Interviewer: The target is a KTSC domain-containing protein: MERIPVQSSNLASVGYDSGTATLEVEFLSGAVYQYFGVPESVYEGLLNAPSKGRYLDQFVKKAGYSYARIA

The starting antibody Fv, numbered sequentially along each of its heavy (HC) and light (LC) chains, is: VH: QVQLVQSGAEVKKPGASVKVSCKAFGYTFTGYFIHWVRQAPGQGLEWVGWIYPYRGQANYAQKFQGRVTMTRDTSISTAYMELSRLRSDDTAVYYCARRGDLRVPLAIWGQGTMVTVSS VL: DIQMTQSPSSVSASVGDRVTIACRASESVDDRLNWYQQRPGKAPQLLIYAADTLQSGVPSRFSGSGSGTDFTLTINSLQPEDFATYYCQQFSTEPYTFGGGTKLEIK

A model of the two together, with the target as the first chain:
């Protein structure tokens, strides 16, 4: 999946596949996660959030989307 | 007032198909996933899958893969769940449900649709 | 699939009692655990999400605790409207599995 670099203390890049509703997140550690069943508005909110790490935690991790680590 | 209103009860024979509808009111239909959950009489709850009305993407629990199809008609703000090759153990109340907001899980539920499969 | 085990399967209690219901996940779900109340003939109603966060409009006599694999729903000072069936649900990994339920009956 193609990702956009972001400015964050925790995240390196984020991407979204609208065909599968899948959010992909690369962390500064090098880990890459995919989150499934994520609304496009959540991805857009992540891109526009002042703290992307906090947004990810609140709107993705605690919201209960299924996920997989792929790297 | 956010509301999900489902179609009426259905009685089907084994081998048939059923299509349950879920009409959304009071919000932007394409902004929220619709989940489907079923409950056999006297038993617990079972997650079937979701549909994202925005582009019509769906994902199903593996148990239902190949038998369930979720669709929507955005012009009438309605989601559908179709289950084919019905068996007696598909007898259940089928619920549609939506997140309360994008951070809150399934807080908004339809009233349920009883589907009875009997010979 | 993550199995969710509730205990007890039923409990008898009186109005004013304190009741505790347990839910155990077969693997860690972090804090991604919901509790629902279901009255007979009605759809489930969300009570608690993220293990301990009360849904809007839910009375403060309900509380949740736990993380990882072990979770608890507590109802302080039972009211007549609390006699229902309670389900936990992990909301971490698809399929989003539910516990088998705990039926709370009037003594």
């Amino acid at each position: 999946m193609e990702r956009i670099p972001v400015q964050s203390s925790n995240l390196a890049s984020v991407g979204y596949d609208s065909g599968t509703a899948t959010l992909e997140v690369e962390f500064l550690s090098g880990a890459v996660y995919q989150y499934f069943g994520v609304p496009e508005s959540v991805y857009e909110g992540l891109l526009n959030a002042p703290s992307k790490g906090r947004y990810l935690d609140q709107f993705v991790k605690k919201a209960g989307y299924s996920y997989a680590r792929i790297a | 007032q956010v509301q999900l209103v489902q179609s009426g009860a259905e009685v089907k024979k084994p081998g048939a198909s059923v299509k349950v509808s879920c009409k959304a009111f009071g919000y932007t239909f394409t902004g929220y996933f619709i989940h489907w959950v079923r409950q056999a009489p006297g038993q617990g709850l079972e997650w079937v899958g979701w549909i994202y009305p925005y582009r019509g993407q769906a994902n199903y629990a593996q148990k239902f893969q190949g038998r369930v199809t979720m669709t929507r008609d955005t012009s009438i703000s309605t989601a559908y769940m179709e289950l084919s090759r019905l068996r007696s153990d598909d007898t259940a109340v089928y619920y549609c449900a939506r997140r309360g907001d994008l951070r809150v899980p399934l807080a908004i539920w339809g009233q349920g649709t009883m589907v009875t499969v009997s010979s | 699939d993550i199995q969710m085990t509730q205990s007890p399967s039923s409990v008898s209690a009186s109005v004013g009692d304190r009741v505790t219901i347990a839910c155990r996940a077969s693997e860690s779900v972090d804090d991604r655990l919901n509790w629902y109340q279901q009255r007979p003939g009605k759809a489930p109603q969300l009570l608690i999400y993220a293990a301990d966060t009360l849904q809007s409009g839910v009375p403060s006599r309900f509380s949740g605790s736990g993380s990882g694999t072990d979770f608890t729903l507590t109802i302080n000072s039972l009211q007549p409207e609390d006699f229902a069936t309670y389900y936990c649900q992990q909301f971490s990994t698809e399929p989003y599995t539910f516990g088998g339920g705990t039926k709370l009956e009037i003594k």

Designer: Every structure and binding effect here is computed, not measured.

Interviewer: The first candidate has HC F to S at position 33 and LC D to R at position 31. The phenylalanine rests on target G37, V38 and P39; the aspartate grazes target K62. What happens?

Designer: It ranks worse than its parent, the starting design, and has no reliable pose. Serine is probably too small to cover that loop, though either replacement could be responsible.

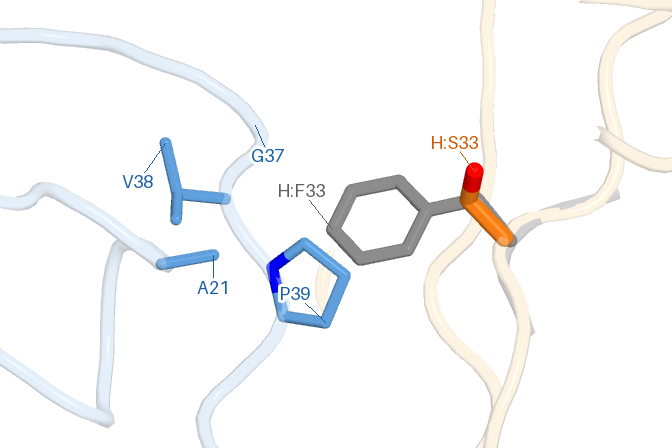
HC F to S at position 33, overlaid near target G37, V38 and P39, with the old side chain gray, the new orange and target residues blue. Here and below, any dashes link polar atoms that lie close in one sampled model; some don't hold up in repeat predictions, and the text doesn't count them.

Interviewer: What about HC F to T at position 33, with HC R to K at position 55? That arginine touches target S18 and forms a salt bridge with target E40.

Designer: This scores below the parent, with its placement uncertain. Lysine keeps the charge, but threonine may be a poor substitute for a broad ring.

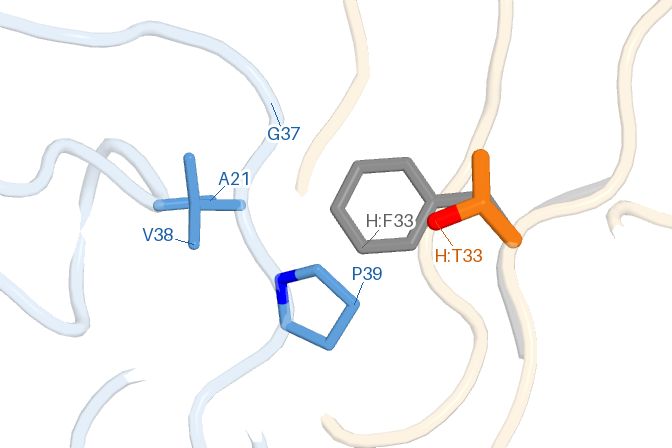
HC F to T at position 33, overlaid near target G37, V38 and P39.

Interviewer: Take LC R to Y at position 32 and Y to T at position 96. The originals hydrogen-bond to the target backbone at K61 and G64, respectively.

Designer: The pair is expected to reduce affinity. No dependable pose emerges, so the loss of those bonds is only a plausible cause.

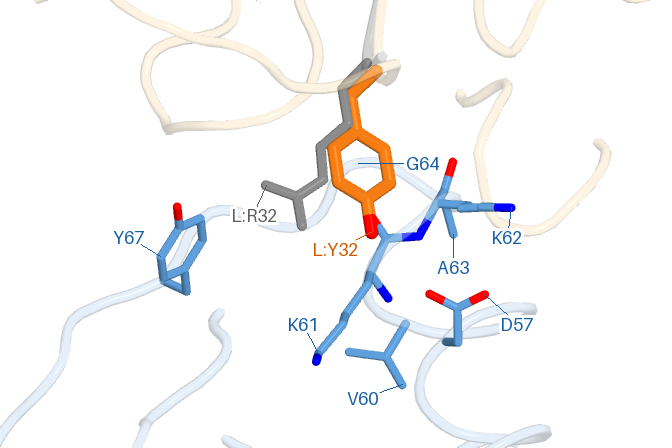
LC R to Y at position 32, overlaid near target K61 and G64.

Interviewer: LC D31 brushes target K62, and LC S92 skims target G64 through Y67. How do D to S at position 31 and S to D at position 92 fare?

Designer: They rank worse, without a settled pose. Such faint original contacts don't explain why.

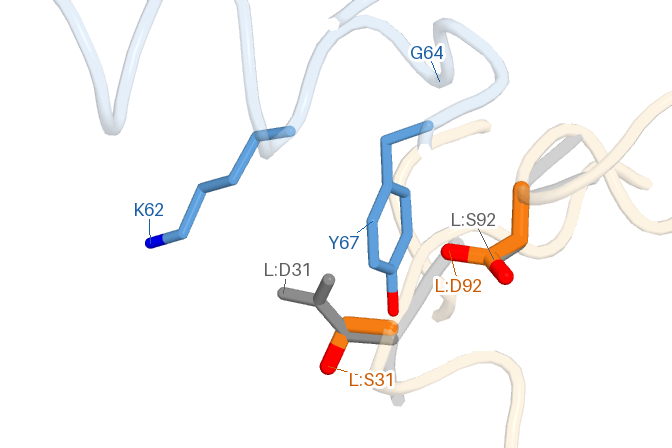
LC S to D at position 92 and D to S at position 31, overlaid near target K62, G64 and Y67.

Interviewer: And HC G to R at position 31 with L to F at position 102? The glycine just reaches target P39; the leucine meets target V42.

Designer: That candidate scores below the parent and cannot be placed reliably. Both replacements add bulk, which may crowd the interface.

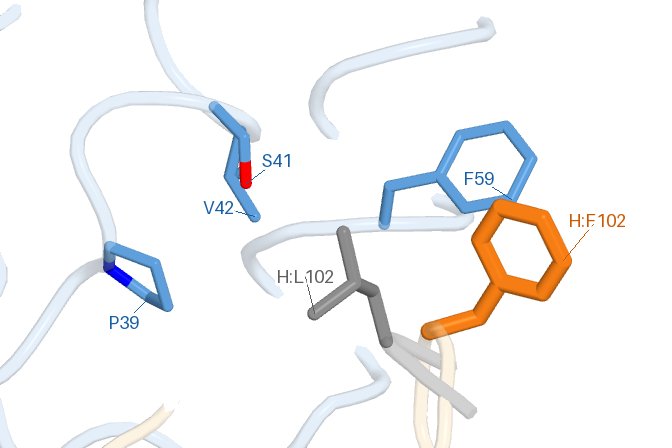
HC L to F at position 102, near target V42 and F59.

Interviewer: Next come HC Q to V at position 57, LC F to T at position 91 and LC E to L at position 94. On the target, the glutamine bonds to the S18 backbone, the phenylalanine touches G64, and the glutamate contacts S66, bonding through its own backbone.

Designer: This ranks far better and becomes the parent. HC V57 meets target G19, the LC T91 backbone bonds to target S66, and LC L94 lies against target F36 and S66. HC F33 also gains target A21, while HC L102 shifts from target V42 to F59. Added nonpolar contact probably helps, but no single replacement can take the credit.

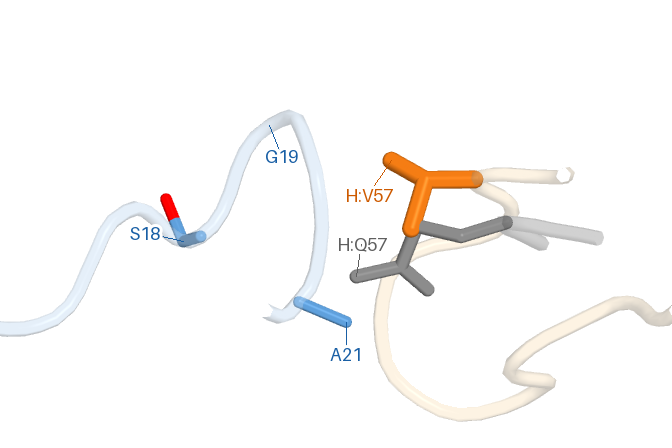
HC Q to V at position 57, near target S18, G19 and A21.

Interviewer: From there, consider HC R to K at position 55 and LC T to Y at position 91. The arginine contacts target S18 and E40, the threonine target S66.

Designer: It scores far below the parent. HC K55 keeps the salt bridge but loses target S18, and HC R103 loses target A63. LC Y91 keeps its backbone bond and touches target G64. Either the shorter lysine or the bulky ring could be the cost.

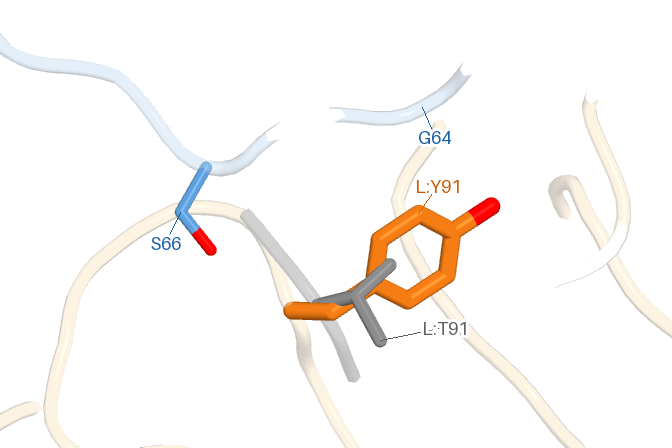
LC T to Y at position 91, near target G64 and S66.

Interviewer: What of HC F to W at position 33 and LC S to V at position 92? The ring covers target A21 and G37 through P39; the serine pairs backbone to backbone with target Y67.

Designer: They are expected to reduce affinity sharply, and the pose is unresolved. Tryptophan may be too large for that spot, though valine's share is unknown.

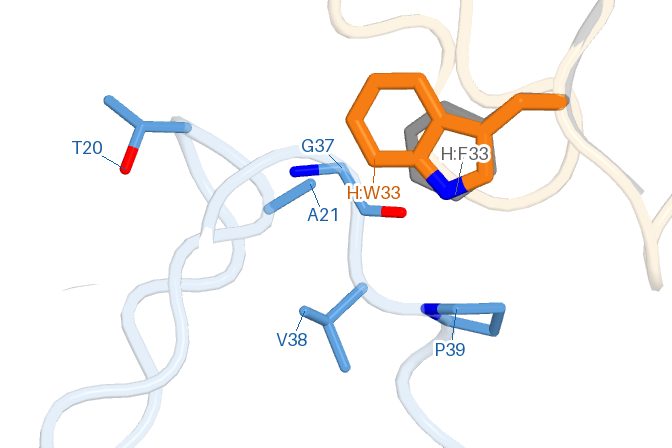
HC F to W at position 33, overlaid near target A21 and G37 through P39.

Interviewer: HC R103 lies against target K62 and A63. LC R32 bonds to the target backbone at K61 and Y65. Suppose we have R to W at position 103 and R to G at position 32?

Designer: That ranks far worse, with no trustworthy pose. Arginine can donate several hydrogen bonds to a loop's exposed carbonyls, so glycine probably removes an anchor.

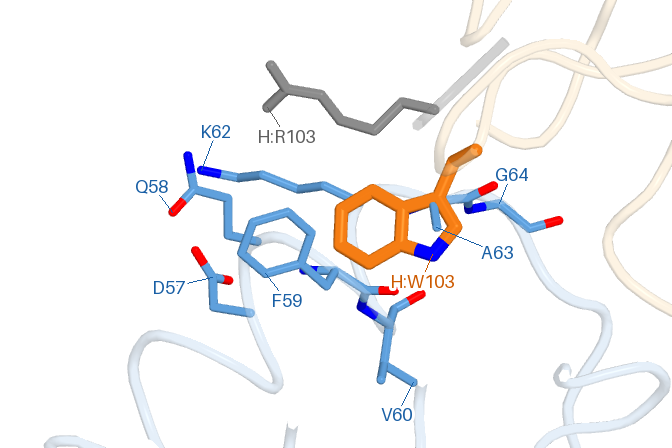
HC R to W at position 103, overlaid near target F59, K62 and A63.

Interviewer: Now three in HC: F to D at position 33, W to Q at position 50 and R to L at position 55. The rings cover target A21 and F36 through P39, and the arginine pairs with target E40.

Designer: The candidate scores far below the parent and finds no clear placement. Losing both aromatic surfaces and a salt bridge is the likely reason.

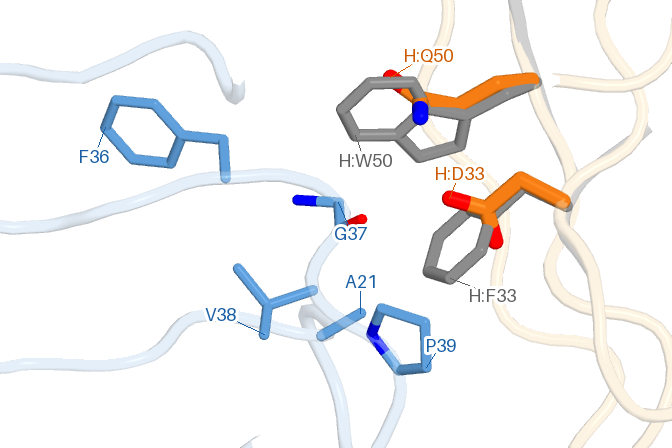
HC F to D at position 33 and W to Q at position 50, overlaid near target F36 through P39.

Interviewer: How about HC R to P at position 103 and LC S to T at position 92? The arginine touches target K62 and A63, the serine target Y67.

Designer: These are expected to enhance affinity, and both carry forward. HC P103 sits against target A63 and Y65, while LC T92 keeps the backbone bond and adds packing against target Y67. Proline may steady its loop, although the two effects aren't separated.

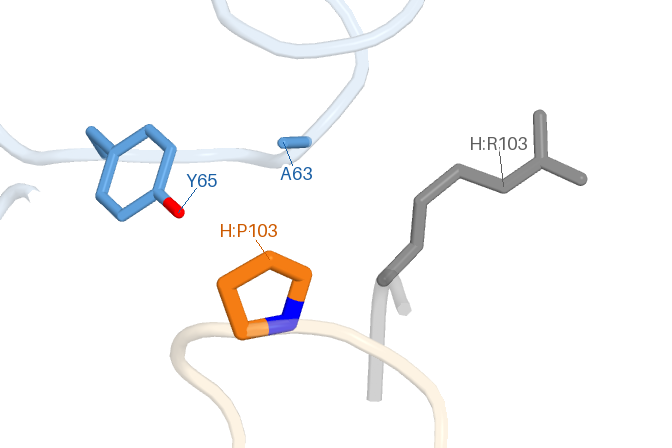
HC R to P at position 103, overlaid on the new pose near target A63 and Y65.

Interviewer: Then LC D to L at position 30 and L to I at position 94? The aspartate hardly reaches target Y67; the leucine rests on target F36 and S66.

Designer: They rank far worse. LC L30 gains contact with target Y67, but LC T92 loses its hold there, and LC I94 has no stable partner. Isoleucine branches closer to the backbone than leucine, which may spoil the fit.

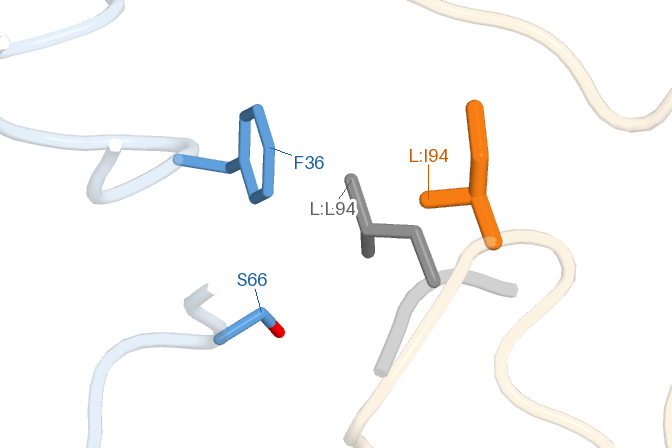
LC L to I at position 94, near target F36 and S66.

Interviewer: What follows from HC V to Y at position 57 and LC R to S at position 32? The valine touches target G19; the arginine now bonds to the target backbone at K61, G64 and Y65.

Designer: A large reduction in affinity is expected, with no convincing pose. Serine probably cannot span those backbone groups, and tyrosine may crowd target G19.

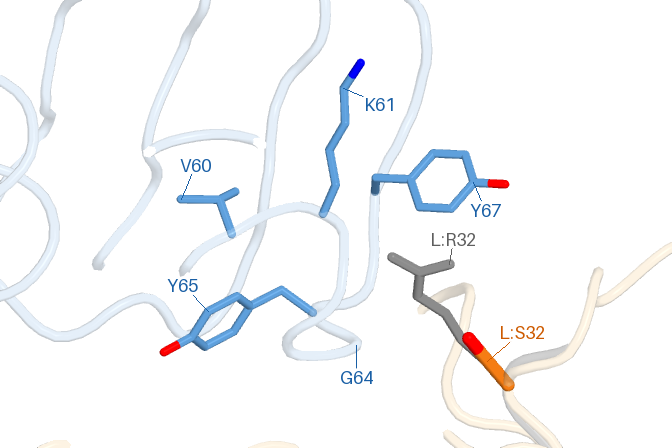
LC R to S at position 32, overlaid near target K61, G64 and Y65.

Interviewer: And LC R to S at position 32 with L to P at position 94, where leucine meets target F36 and S66?

Designer: This also scores far below the parent, its pose undetermined. Every candidate lacking LC R32 has fallen behind, suggesting it matters, though it is never replaced alone.

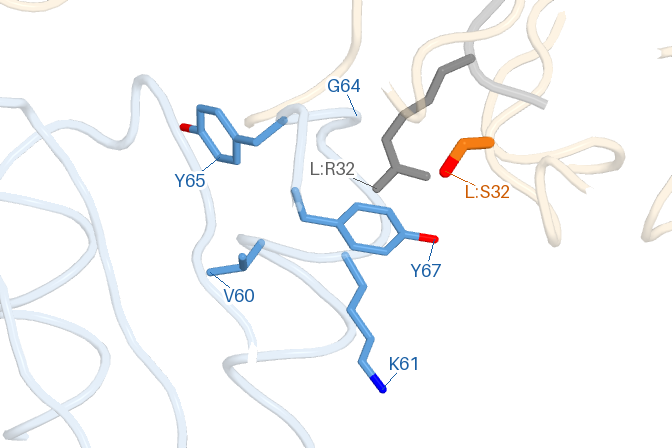
LC R to S at position 32, near target K61, G64, Y65 and Y67.

Interviewer: Consider HC R to G at position 55 and LC T to A at position 92. The arginine engages target S18 and E40, the threonine target Y67.

Designer: The pair ranks far worse. HC G55 makes no lasting contact, while LC A92 keeps the backbone bond but loses the packing. The missing salt bridge is a likely contributor.

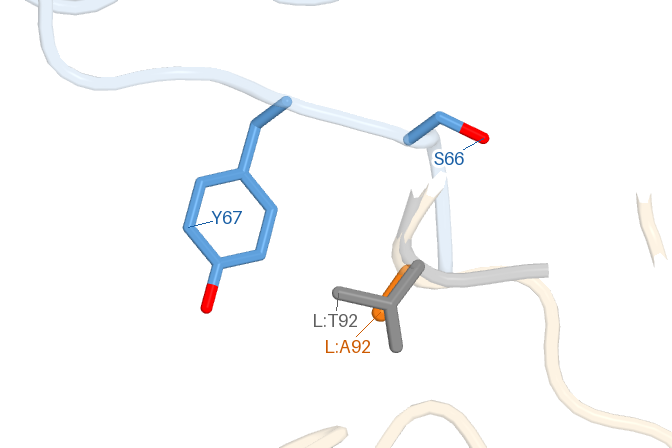
LC T to A at position 92, near target S66 and Y67.

Interviewer: At that same arginine, what about HC R to Y at position 55, with LC T to N at position 91, whose backbone bonds to target S66?

Designer: It scores far below the parent. HC Y55 still touches target S18 and hydrogen-bonds to target E40, and LC N91 adds a bond to the target G64 backbone. A neutral hydrogen bond may not make up for a charge pair.

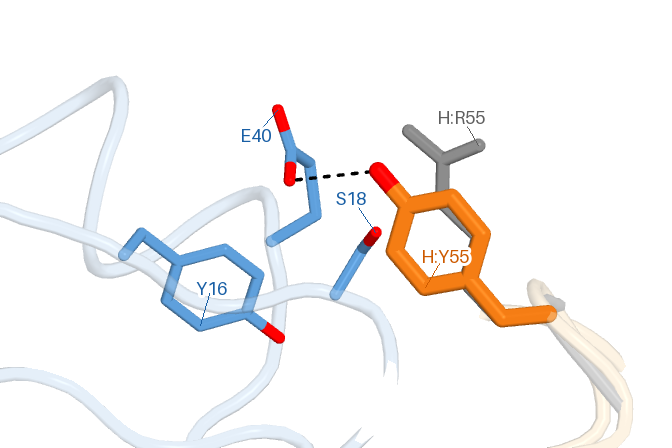
HC R to Y at position 55, near target Y16, S18 and E40.

Interviewer: How do HC F to L at position 33 and P to Y at position 103 compare? The phenylalanine spans target A21 and G37 through P39; the proline meets target A63 and Y65.

Designer: They are expected to reduce affinity greatly. HC L33 retains only target G37, and HC Y103 contacts target F59 instead of proline's partners. Leucine seemingly cannot match the flat ring's coverage, and losing proline may loosen its loop.

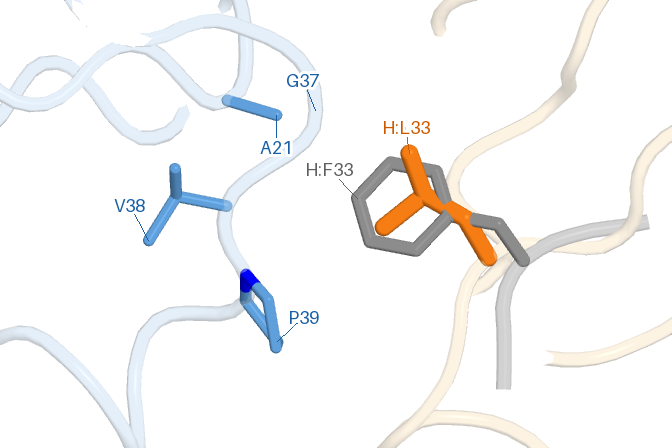
HC F to L at position 33, near target A21 and G37 through P39.

Interviewer: And HC Y to K at position 54 with LC T to S at position 92? The tyrosine only grazes target E40; the threonine bonds to and leans on target Y67.

Designer: This ranks better, and both replacements stay. HC K54 joins HC R55 in forming a salt bridge to target E40, while LC S92 gives up packing but keeps the backbone bond. The added charge pair plausibly outweighs that loss.

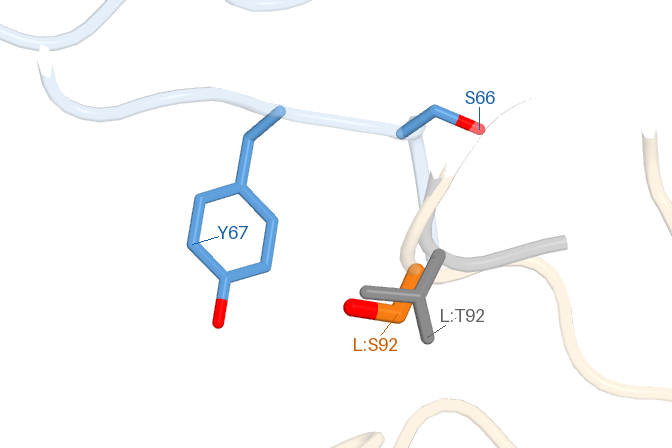
LC T to S at position 92, near target S66 and Y67.

Interviewer: Which candidate is best overall?

Designer: That one, which ranks far better than the start. It carries HC K54, V57 and P103 with LC T91 and L94, and LC position 92 is back to serine: VH: QVQLVQSGAEVKKPGASVKVSCKAFGYTFTGYFIHWVRQAPGQGLEWVGWIYPKRGVANYAQKFQGRVTMTRDTSISTAYMELSRLRSDDTAVYYCARRGDLPVPLAIWGQGTMVTVSS VL: DIQMTQSPSSVSASVGDRVTIACRASESVDDRLNWYQQRPGKAPQLLIYAADTLQSGVPSRFSGSGSGTDFTLTINSLQPEDFATYYCQQTSTLPYTFGGGTKLEIK

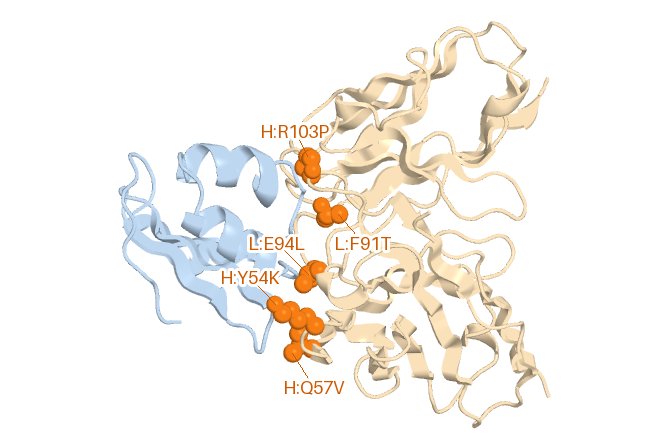
The whole final complex, with the target pale blue, the binder pale orange and side chains that differ from the start as orange spheres.

Interviewer: So what does this target want from a binder?

Designer: The predictions favor positive side chains around target E40, with lysine at HC 54 and arginine at HC 55. They favor aromatic cover over target G37 through P39 from HC F33, W50 and Y52, flanked by nonpolar HC V57 at target G19 and LC L94 at target F36.

Along target A63 through Y67, they favor hydrogen bonds to the backbone, from long arginines at HC 99 and LC 32 and from compact residues, threonine at LC 91 and serine or threonine at LC 92. HC L102 and P103 pack alongside.

Because the replacements always come in groups, the cautions are inferences. The predictions argue against shrinking or enlarging HC F33, replacing HC R55 or LC R32, putting a large ring at LC 91, or exchanging LC L94 for isoleucine or proline.